Changing a nanobody against a CDC48 N-terminal subdomain

The target is the CDC48 N-terminal subdomain domain-containing protein from Desulfurococcaceae, possibly just one domain of it.

Target sequence: MLSSESGSPQQPQKRDIKQLVAVIPPASEMLGRGVKKIPERRVRIRLREGIPENTIYVSSKLAGELGIKDMAQVSVSGKKLTLRVLISEDLPEGEVWANADFMRKNGISDNSMVTLRSA

Starting nanobody, numbered sequentially along the chain: EVQLQASGGGLVQAGGSLRLSCAASGSNFTIISMAWYRQSPGKERELVAKSIGDVIILADSVKGRFTISNDAAKNTVDLQMNSLKPEDTAVYYCNAKVYDLAKPSSLSEDVWGQGTQVTVSS

The two are predicted to dock like this:
């Protein structure tokens, strides 16, 4: 195994063509697959009244992308908060919603960009 | 357990008004959203109005005619239906998305009330 994986992101030609064919699933099996999981995503946070404190509303799609089970970390400008995730399907794309008073107390403004990741 | 009780349906002439009310009862739950859906003969159930915190969503077909409001102290959501048309004839269902705080889960559950018939005659 002398060919190194040091160029692993850019070394797909090390793969045998037979391996590529065997690994690629049929198009019908790819139906219903979600987006590829990612470690974090920049999202727009909107601050709402009537949302419980210590809570963030996240779409099921976004939670799936990030591997979120029940807790998420929101971070911006060196601030980090761990919040309970509740799934809501009514969020605009790229948005998460959180309690207005709680987030403002923690120095996070409405309509700002934050980093979301699983906690 | 959360239960929803819906009321306020009936028969009304076109141009008239009705107010539907839905109350949530139970213990150890958090409401994420409350909504009204309707199902007309031969059609699938459709969203009419939803309240999520302080955000209101209305179906295009009812904008300007219907208003949704909530009362957090009573755990109620009301649908005020004005300028009713025969096309608004349907069974109306109250829905809530809730988290049961007695269960260790981040998944919400849909709770449905009993349907209430609204009939708008021409």
């Amino acid at each position: 195994m002398l060919s190194s994986e040091s160029g692993s992101p850019q070394q797909p030609q090390k793969r045998d063509i037979k391996q590529l064919v065997a690994v690629i699933p049929p198009a019908s099996e790819m139906l219903g697959r979600g987006v590829k999981k990612i470690p974090e995503r920049r999202v727009r946070i909107r601050l709402r009244e009537g949302i419980p404190e210590n809570t963030i509303y996240v779409s099921s799609k976004l939670a799936g992308e990030l591997g979120i089970k029940d807790m998420a970390q929101v971070s911006v400008s060196g601030k980090k908060l761990t919040l309970r995730v509740l799934i809501s399907e009514d969020l605009p794309e790229g948005e998460v919603w959180a309690n207005a008073d709680f987030m403002r107390k923690n120095g996070i403004s409405d309509n700002s960009m934050v980093t979301l990741r699983s906690a | 357990e959360v239960q929803l009780q819906a009321s306020g349906g009936g028969l009304v002439q076109a141009g008239g008004s009705l107010r539907l009310s839905c109350a949530a009862s139970g213990s150890n739950f958090t409401i994420i959203s409350m909504a009204w859906y309707r199902q007309s003969p031969g059609k699938e159930r459709e969203l009419v109005a939803k309240s999520i915190g302080d955000v209101i969503i209305l179906a295009d077909s009812v904008k300007g005619r219907f208003t949704i409001s909530n009362d957090a102290a009573k755990n109620t959501v009301d649908l005020q239906m004005n300028s009713l048309k025969p096309e608004d004839t349907a069974v109306y269902y109250c829905n809530a998305k809730v988290y049961d705080l007695a269960k260790p889960s981040s998944l919400s559950e849909d709770v449905w009330g009993q349907g209430t018939q609204v009939t708008v005659s021409s």

All structures and binding effects here are computed, and would need experiments to confirm them.

The grip of the S106P mutant on the target is predicted to tighten. Ser106, in the binder's CDR3, hydrogen-bonds to the backbone of target Lys69. Proline gives that up, but as the binder repositions it nestles against target Lys69, Asp70, Val85 and Ile87 and makes a backbone-to-backbone hydrogen bond with Ile87, which the binder's Leu107 now also touches. The ring probably helps by stiffening the loop and offering a nonpolar surface to this strand. This becomes the best design so far.

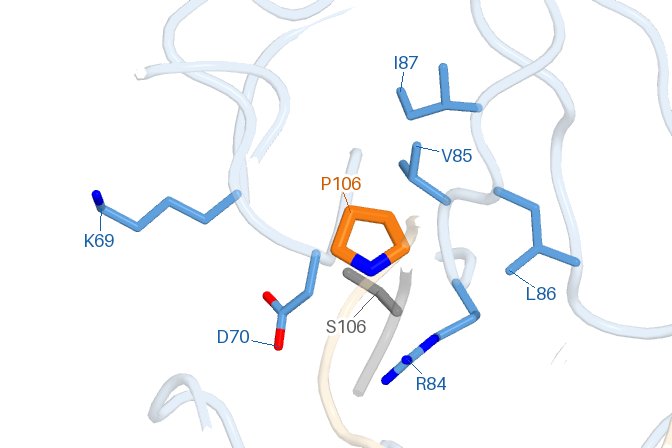
S106P near target Lys69, Asp70, Val85 and Ile87, with the old binder overlaid on the new pose, the old side chain gray, the new one orange and target residues blue. The close-ups each come from a single predicted structure, whose polar contacts are dashed; the text counts only contacts that most of the models share.

With I32V/V55I/S105T, predicted binding weakens sharply. Before the changes, the binder's Ile32 in CDR1 rests on target Tyr57 and Leu86, Val55 in CDR2 on target Arg48 and Trp97, and Ser105 in CDR3 grazes target Arg84. Each change adds or removes just one carbon, yet the mutant has no reliable placement on the target, so I can't say which is responsible. None is kept.

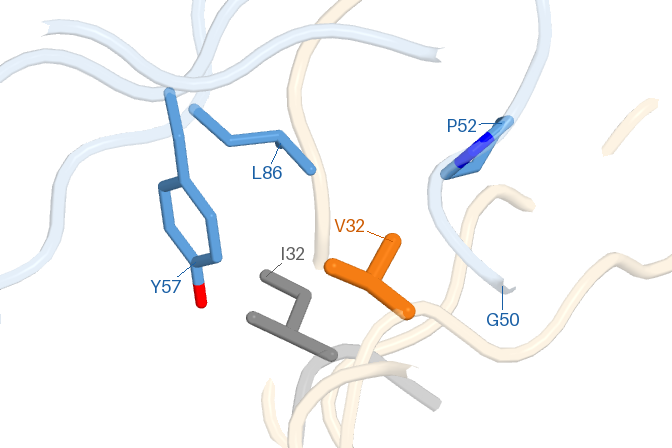
I32V beside target Pro52, Tyr57 and Leu86.

What K50H/G53L/P104I does to binding, by prediction, is weaken it. In the binder's CDR2, Lys50 forms a salt bridge with target Asp90 and Gly53 skims target Glu49 and Gly50, while Pro104 in CDR3 brushes target Asp70. A mostly neutral histidine would be a poor substitute in that salt bridge, but with three changes and no trustworthy model of the complex, this is only a guess. The S106P design stays.

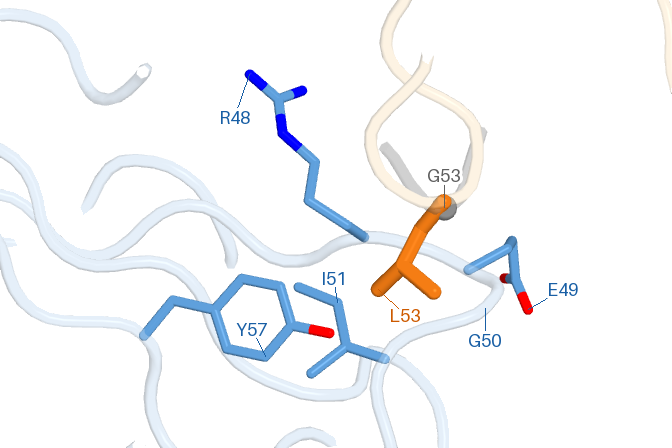
G53L overlaid on the earlier design's pose, near target Arg48, Glu49, Gly50, Ile51 and Tyr57.

With P104R, this binder is expected to grip the target worse. Arginine might seem a natural partner for target Asp70, which Pro104 only just reaches, but no dependable binding arrangement emerges. Both mutants lacking Pro104 fare worse, so the proline may matter more for the shape of CDR3 than for what it touches. It stays in place.

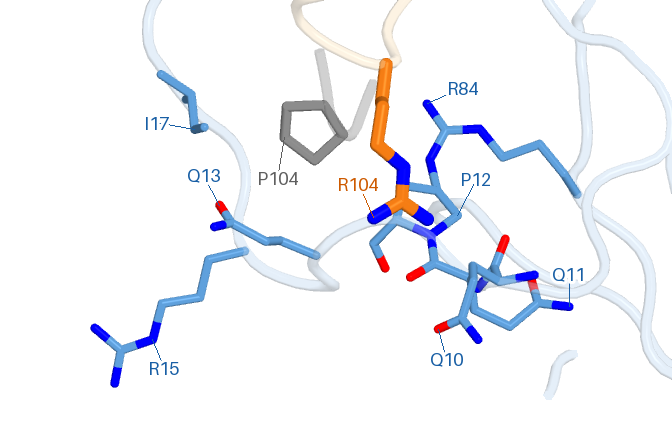
P104R overlaid on the earlier design's pose, near target Gln13, Arg15, Ile17 and Arg84.

The modelled grip of the S33T/I52F/V55I mutant tightens greatly. In CDR2, Ile52 touches target Asp90 and Trp97, and Phe52 keeps those while reaching target Tyr57, Ser88 and Leu91. Ile55 stays on Trp97 but exchanges Arg48 for target Pro92. In CDR1, Thr33 hydrogen-bonds to Asp90, where serine had no lasting contact.

The binder also resettles. Its Thr30 meets target Pro52, its Lys50 lies less closely against Asp90, and its Asp54 trades hydrogen bonds with the backbone of target Glu49, a like-charged neighbour, for a salt bridge with Arg48. Fuller coverage of the aromatic patch and better charge pairing are plausible reasons for the gain, though no single change can claim it. All three are carried forward, including V55I, which was earlier part of a losing combination.

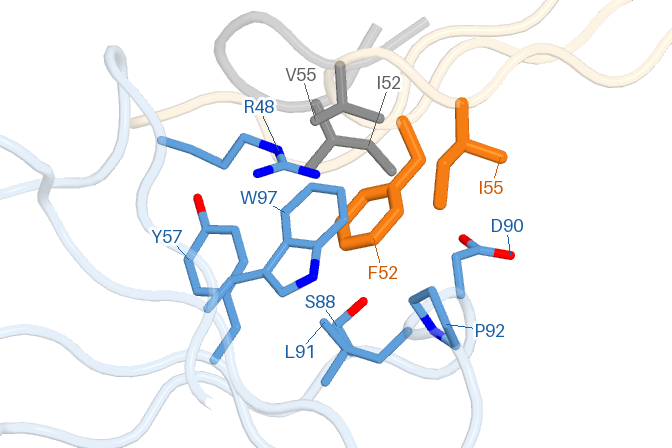
I52F and V55I among target Arg48, Tyr57, Ser88, Asp90, Leu91, Pro92 and Trp97.

With F52Y, computed binding weakens severely. The only addition is a hydroxyl on a ring already surrounded by target Tyr57, Ser88, Asp90, Leu91 and Trp97, and the complex can no longer be modelled with confidence. I suspect the site has either no room for that oxygen or no suitable hydrogen-bond partner for it. Phe52 is retained.

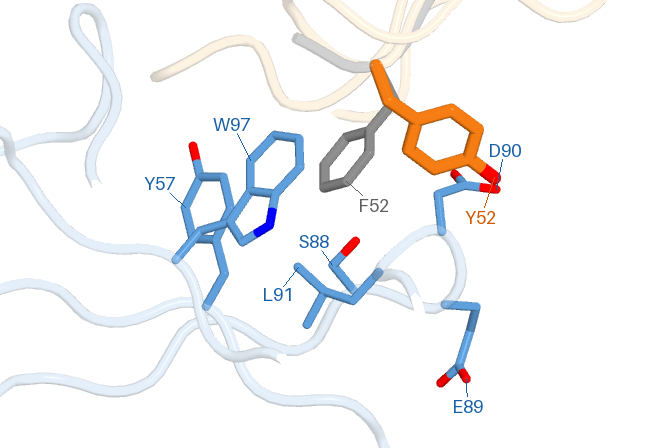
F52Y overlaid on the earlier design's pose, among target Tyr57, Ser88, Asp90, Leu91 and Trp97.

What G53F is predicted to do to binding is strengthen it. The binder's Gly53 hardly reaches target Trp97, whereas phenylalanine spreads across target Arg48, Gly50, Ile51, Tyr57 and Trp97. The binder's Lys50 also closes in on Asp90 again. Some contacts go: Phe52 leaves Ser88, Pro106 eases off Ile87, and the binder's Lys103 loses a backbone hydrogen bond to target Arg84. A flat ring covering vacant surface beside two aromatics apparently outweighs these. Leucine here belonged to a mutant predicted to bind worse, but with other changes and a different CDR2 around it. Phe53 joins the best design so far.

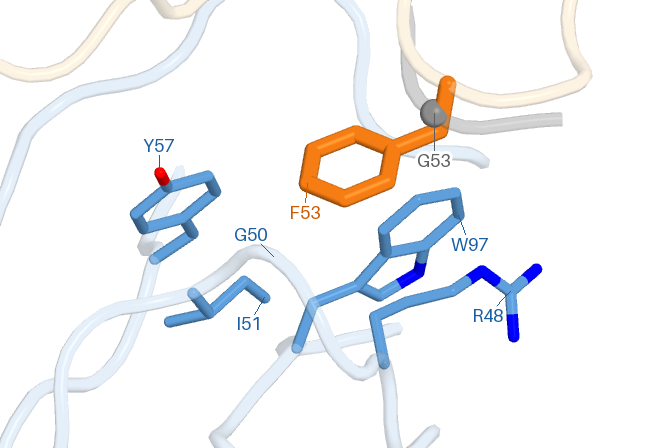
G53F against target Arg48, Gly50, Ile51, Tyr57 and Trp97.

With Y99H/L107Y, this binder grips the target better in the model. Both changes are in CDR3. His99 keeps tyrosine's contact with target Leu86 and adds a hydrogen bond to target Arg84, while Tyr107 gives up leucine's contact with Ile87 and merely grazes Leu86. Elsewhere, the binder's Ser105 hydrogen-bonds to the backbone of target Asp70, Ile32 gains contact with Tyr57, and Phe52 regains Ser88. Lys50 loses its close packing with Asp90, and Pro106 its backbone bond to Ile87. Histidine's mix of a flat face and polar nitrogens seems suited to a spot between a leucine and an arginine, but the two changes are not tested apart. Both are kept.

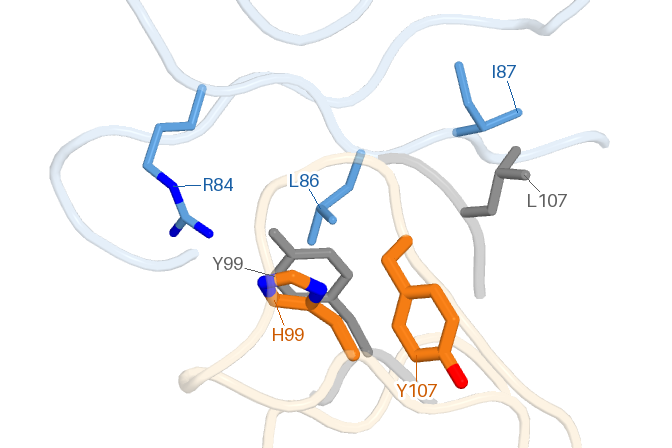
Y99H and L107Y near target Arg84, Leu86 and Ile87.

The predicted grip of the D54L/S105D mutant loosens a great deal. Leu54 cannot make the salt bridge that the binder's Asp54 has with target Arg48, and is left just brushing it. Ser105 lies against target Arg84 and bonds to the Asp70 backbone, while Asp105 has no stable contact, perhaps because a carboxylate cannot donate a hydrogen bond and is repelled by Asp70. The binder moves and picks up hydrogen bonds from Thr33 to target Asp90 and from Leu101 and Lys103 to Arg84, evidently not enough to compensate. Either change could account for the loss, and both are dropped.

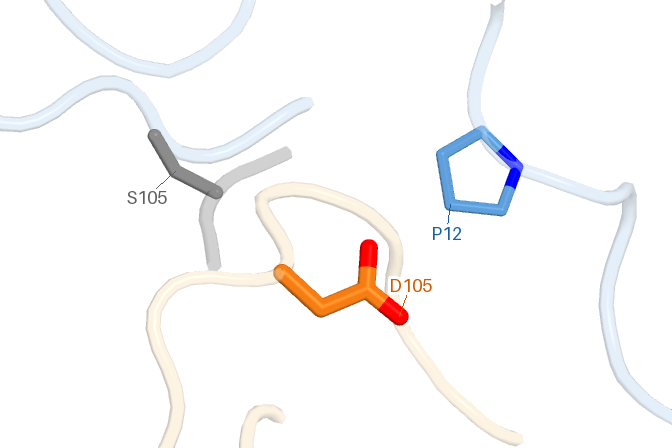
S105D near target Pro12, with the old binder overlaid on the new pose.

With F53W/I55L/Y107H, binding is expected to weaken. The binder's Trp53 covers target Gly50, Ile51, Tyr57 and Trp97 as phenylalanine does, Leu55 keeps isoleucine's partners Pro92 and Trp97, and His107 loses the faint touch on Leu86. As the binder shifts, its Lys50 and Asp54 press against target Asp90 and Arg48, and Pro106 leaves Asp70. These contacts don't explain the decline, though they show the larger ring finding no new partner. The best design so far is unchanged.

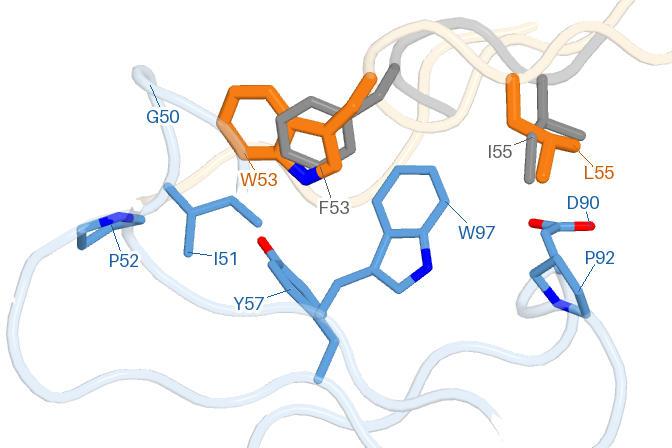
F53W and I55L near target Gly50, Ile51, Tyr57, Pro92 and Trp97.

What I32R/P106L does to modelled binding is weaken it. The binder's Arg32 still lies on target Tyr57. Leu106 actually touches more than proline, adding target Lys69 and Val85 to Asp70 and Ile87 and restoring the backbone bond to Ile87. In the altered orientation, the binder's Leu101 and Lys103 bond to Arg84 and Tyr107 meets Ile87, but Phe52 comes away from Tyr57 and Ser105 loses its bond to Asp70. The added CDR3 contacts may come at the cost of CDR2's fit, or of the stiffness proline supplies. Neither change is kept.

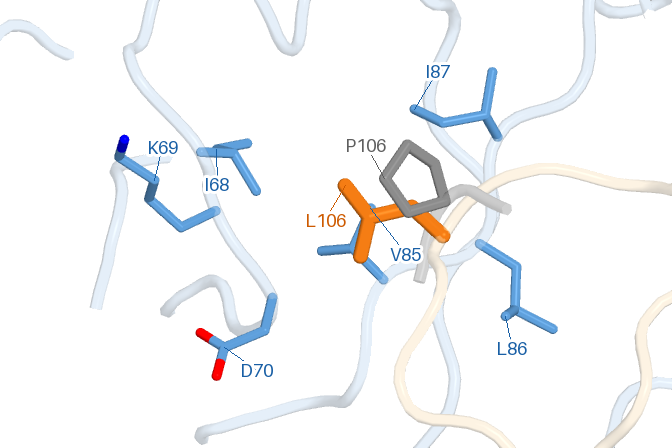
P106L near target Lys69, Asp70, Val85 and Ile87, with the old binder overlaid on the new pose.

With I57N/L101H, this binder is predicted to grip the target better. Ile57 in CDR2 only skirts target Asp90, and Asn57 makes no persistent contact. Position 101 in CDR3 has none with either side chain, and the only other difference is that the binder's Pro106 leaves target Asp70. The contacts offer no explanation, although polar residues may simply suit these positions outside the interface. This is now the best design so far.

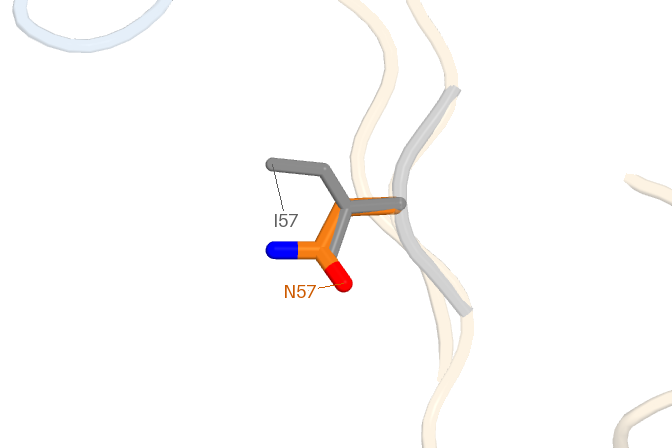
I57N with the old binder overlaid on the new pose, and no target residue near enough to draw.

The computed grip of the K103R mutant neither tightens nor loosens appreciably. Neither side chain at this CDR3 position holds a contact with the target, and the positive charge is conserved, so little effect makes sense. Lys103 stays.

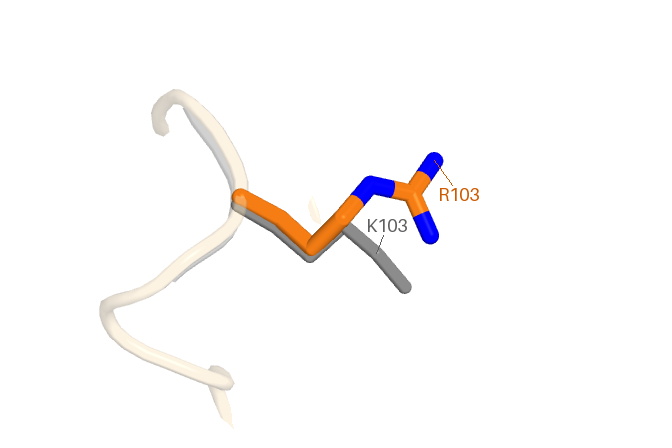
K103R, with no target residue near enough to draw.

With F52I/S108P, predicted binding weakens markedly. Back as isoleucine, binder position 52 keeps target Asp90 and Trp97 but loses Tyr57, Ser88 and Leu91. Pro108 in CDR3 reaches target Ile87, where serine had no steady partner. The binder shifts, with Ile55 moving from target Pro92 to Arg48 and Ser105 losing Asp70 and Arg84, while Thr33 and His99 gain hydrogen bonds to Asp90 and Tyr57. This partly retraces the earlier CDR2 gain, suggesting that the phenyl ring sets the binder's position, though the new proline may share the blame. Both changes are discarded.

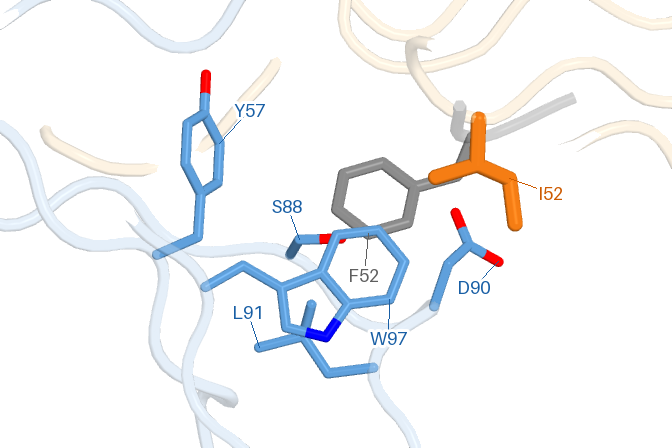
F52I among target Tyr57, Ser88, Asp90, Leu91 and Trp97.

What Y107F does to binding, by prediction, is leave it much as it is. The binder's Tyr107 by now has no regular contact, phenylalanine makes only a glancing one with target Ile24, and Pro106 returns to target Asp70. The hydroxyl seems to matter little here, and tyrosine is retained.

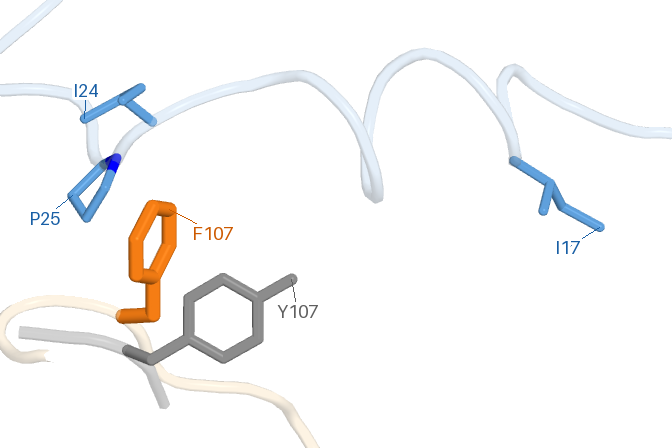
Y107F near target Ile17, Ile24 and Pro25.

The best design overall is therefore the one reached with I57N/L101H. It carries S33T/I52F/G53F/V55I/I57N/Y99H/L101H/S106P/L107Y and is predicted to bind far better than the start, with a confidently modelled interface.

Final sequence: EVQLQASGGGLVQAGGSLRLSCAASGSNFTIITMAWYRQSPGKERELVAKSFFDIINLADSVKGRFTISNDAAKNTVDLQMNSLKPEDTAVYYCNAKVHDHAKPSPYSEDVWGQGTQVTVSS

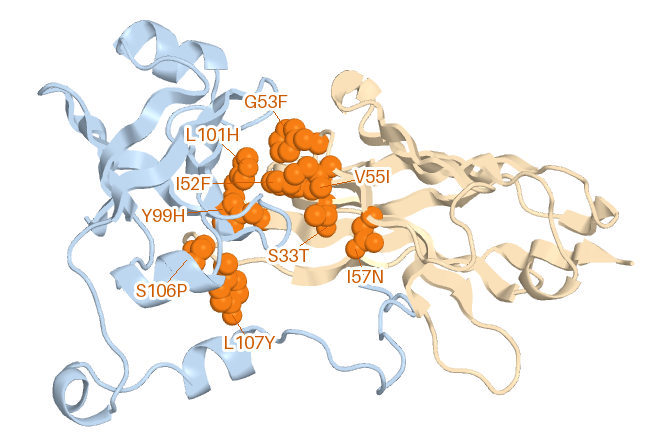
The whole final complex, with the target pale blue, the binder pale orange and side chains that differ from the start as orange spheres.

The predictions favor a binder whose CDR2 covers the target's Tyr57 and Trp97 patch with nonpolar side chains: phenylalanine at 52 and 53, and isoleucine at 55 reaching target Pro92. Complementary charges flank this core, with binder Lys50 paired to target Asp90 and binder Asp54 to target Arg48. CDR1 adds Thr30 against target Pro52 and Ile32 against Tyr57. Along the target strand from Arg84 to Ile87, the favored CDR3 has histidine at 99 on Leu86, a small hydrogen-bonding serine at 105 by the Asp70 and Val85 backbones, and proline at 106 against Lys69, Val85 and Ile87. Binder positions 103 and 107 tolerate the conservative swaps tried.

The clearest things to avoid are tyrosine at 52 and arginine in place of Pro104, each predicted to weaken binding on its own. Removing either salt bridge, shrinking Phe52, enlarging Phe53, charging positions 32 or 105, and replacing Pro106 also look unfavorable, though that evidence comes only from combined changes.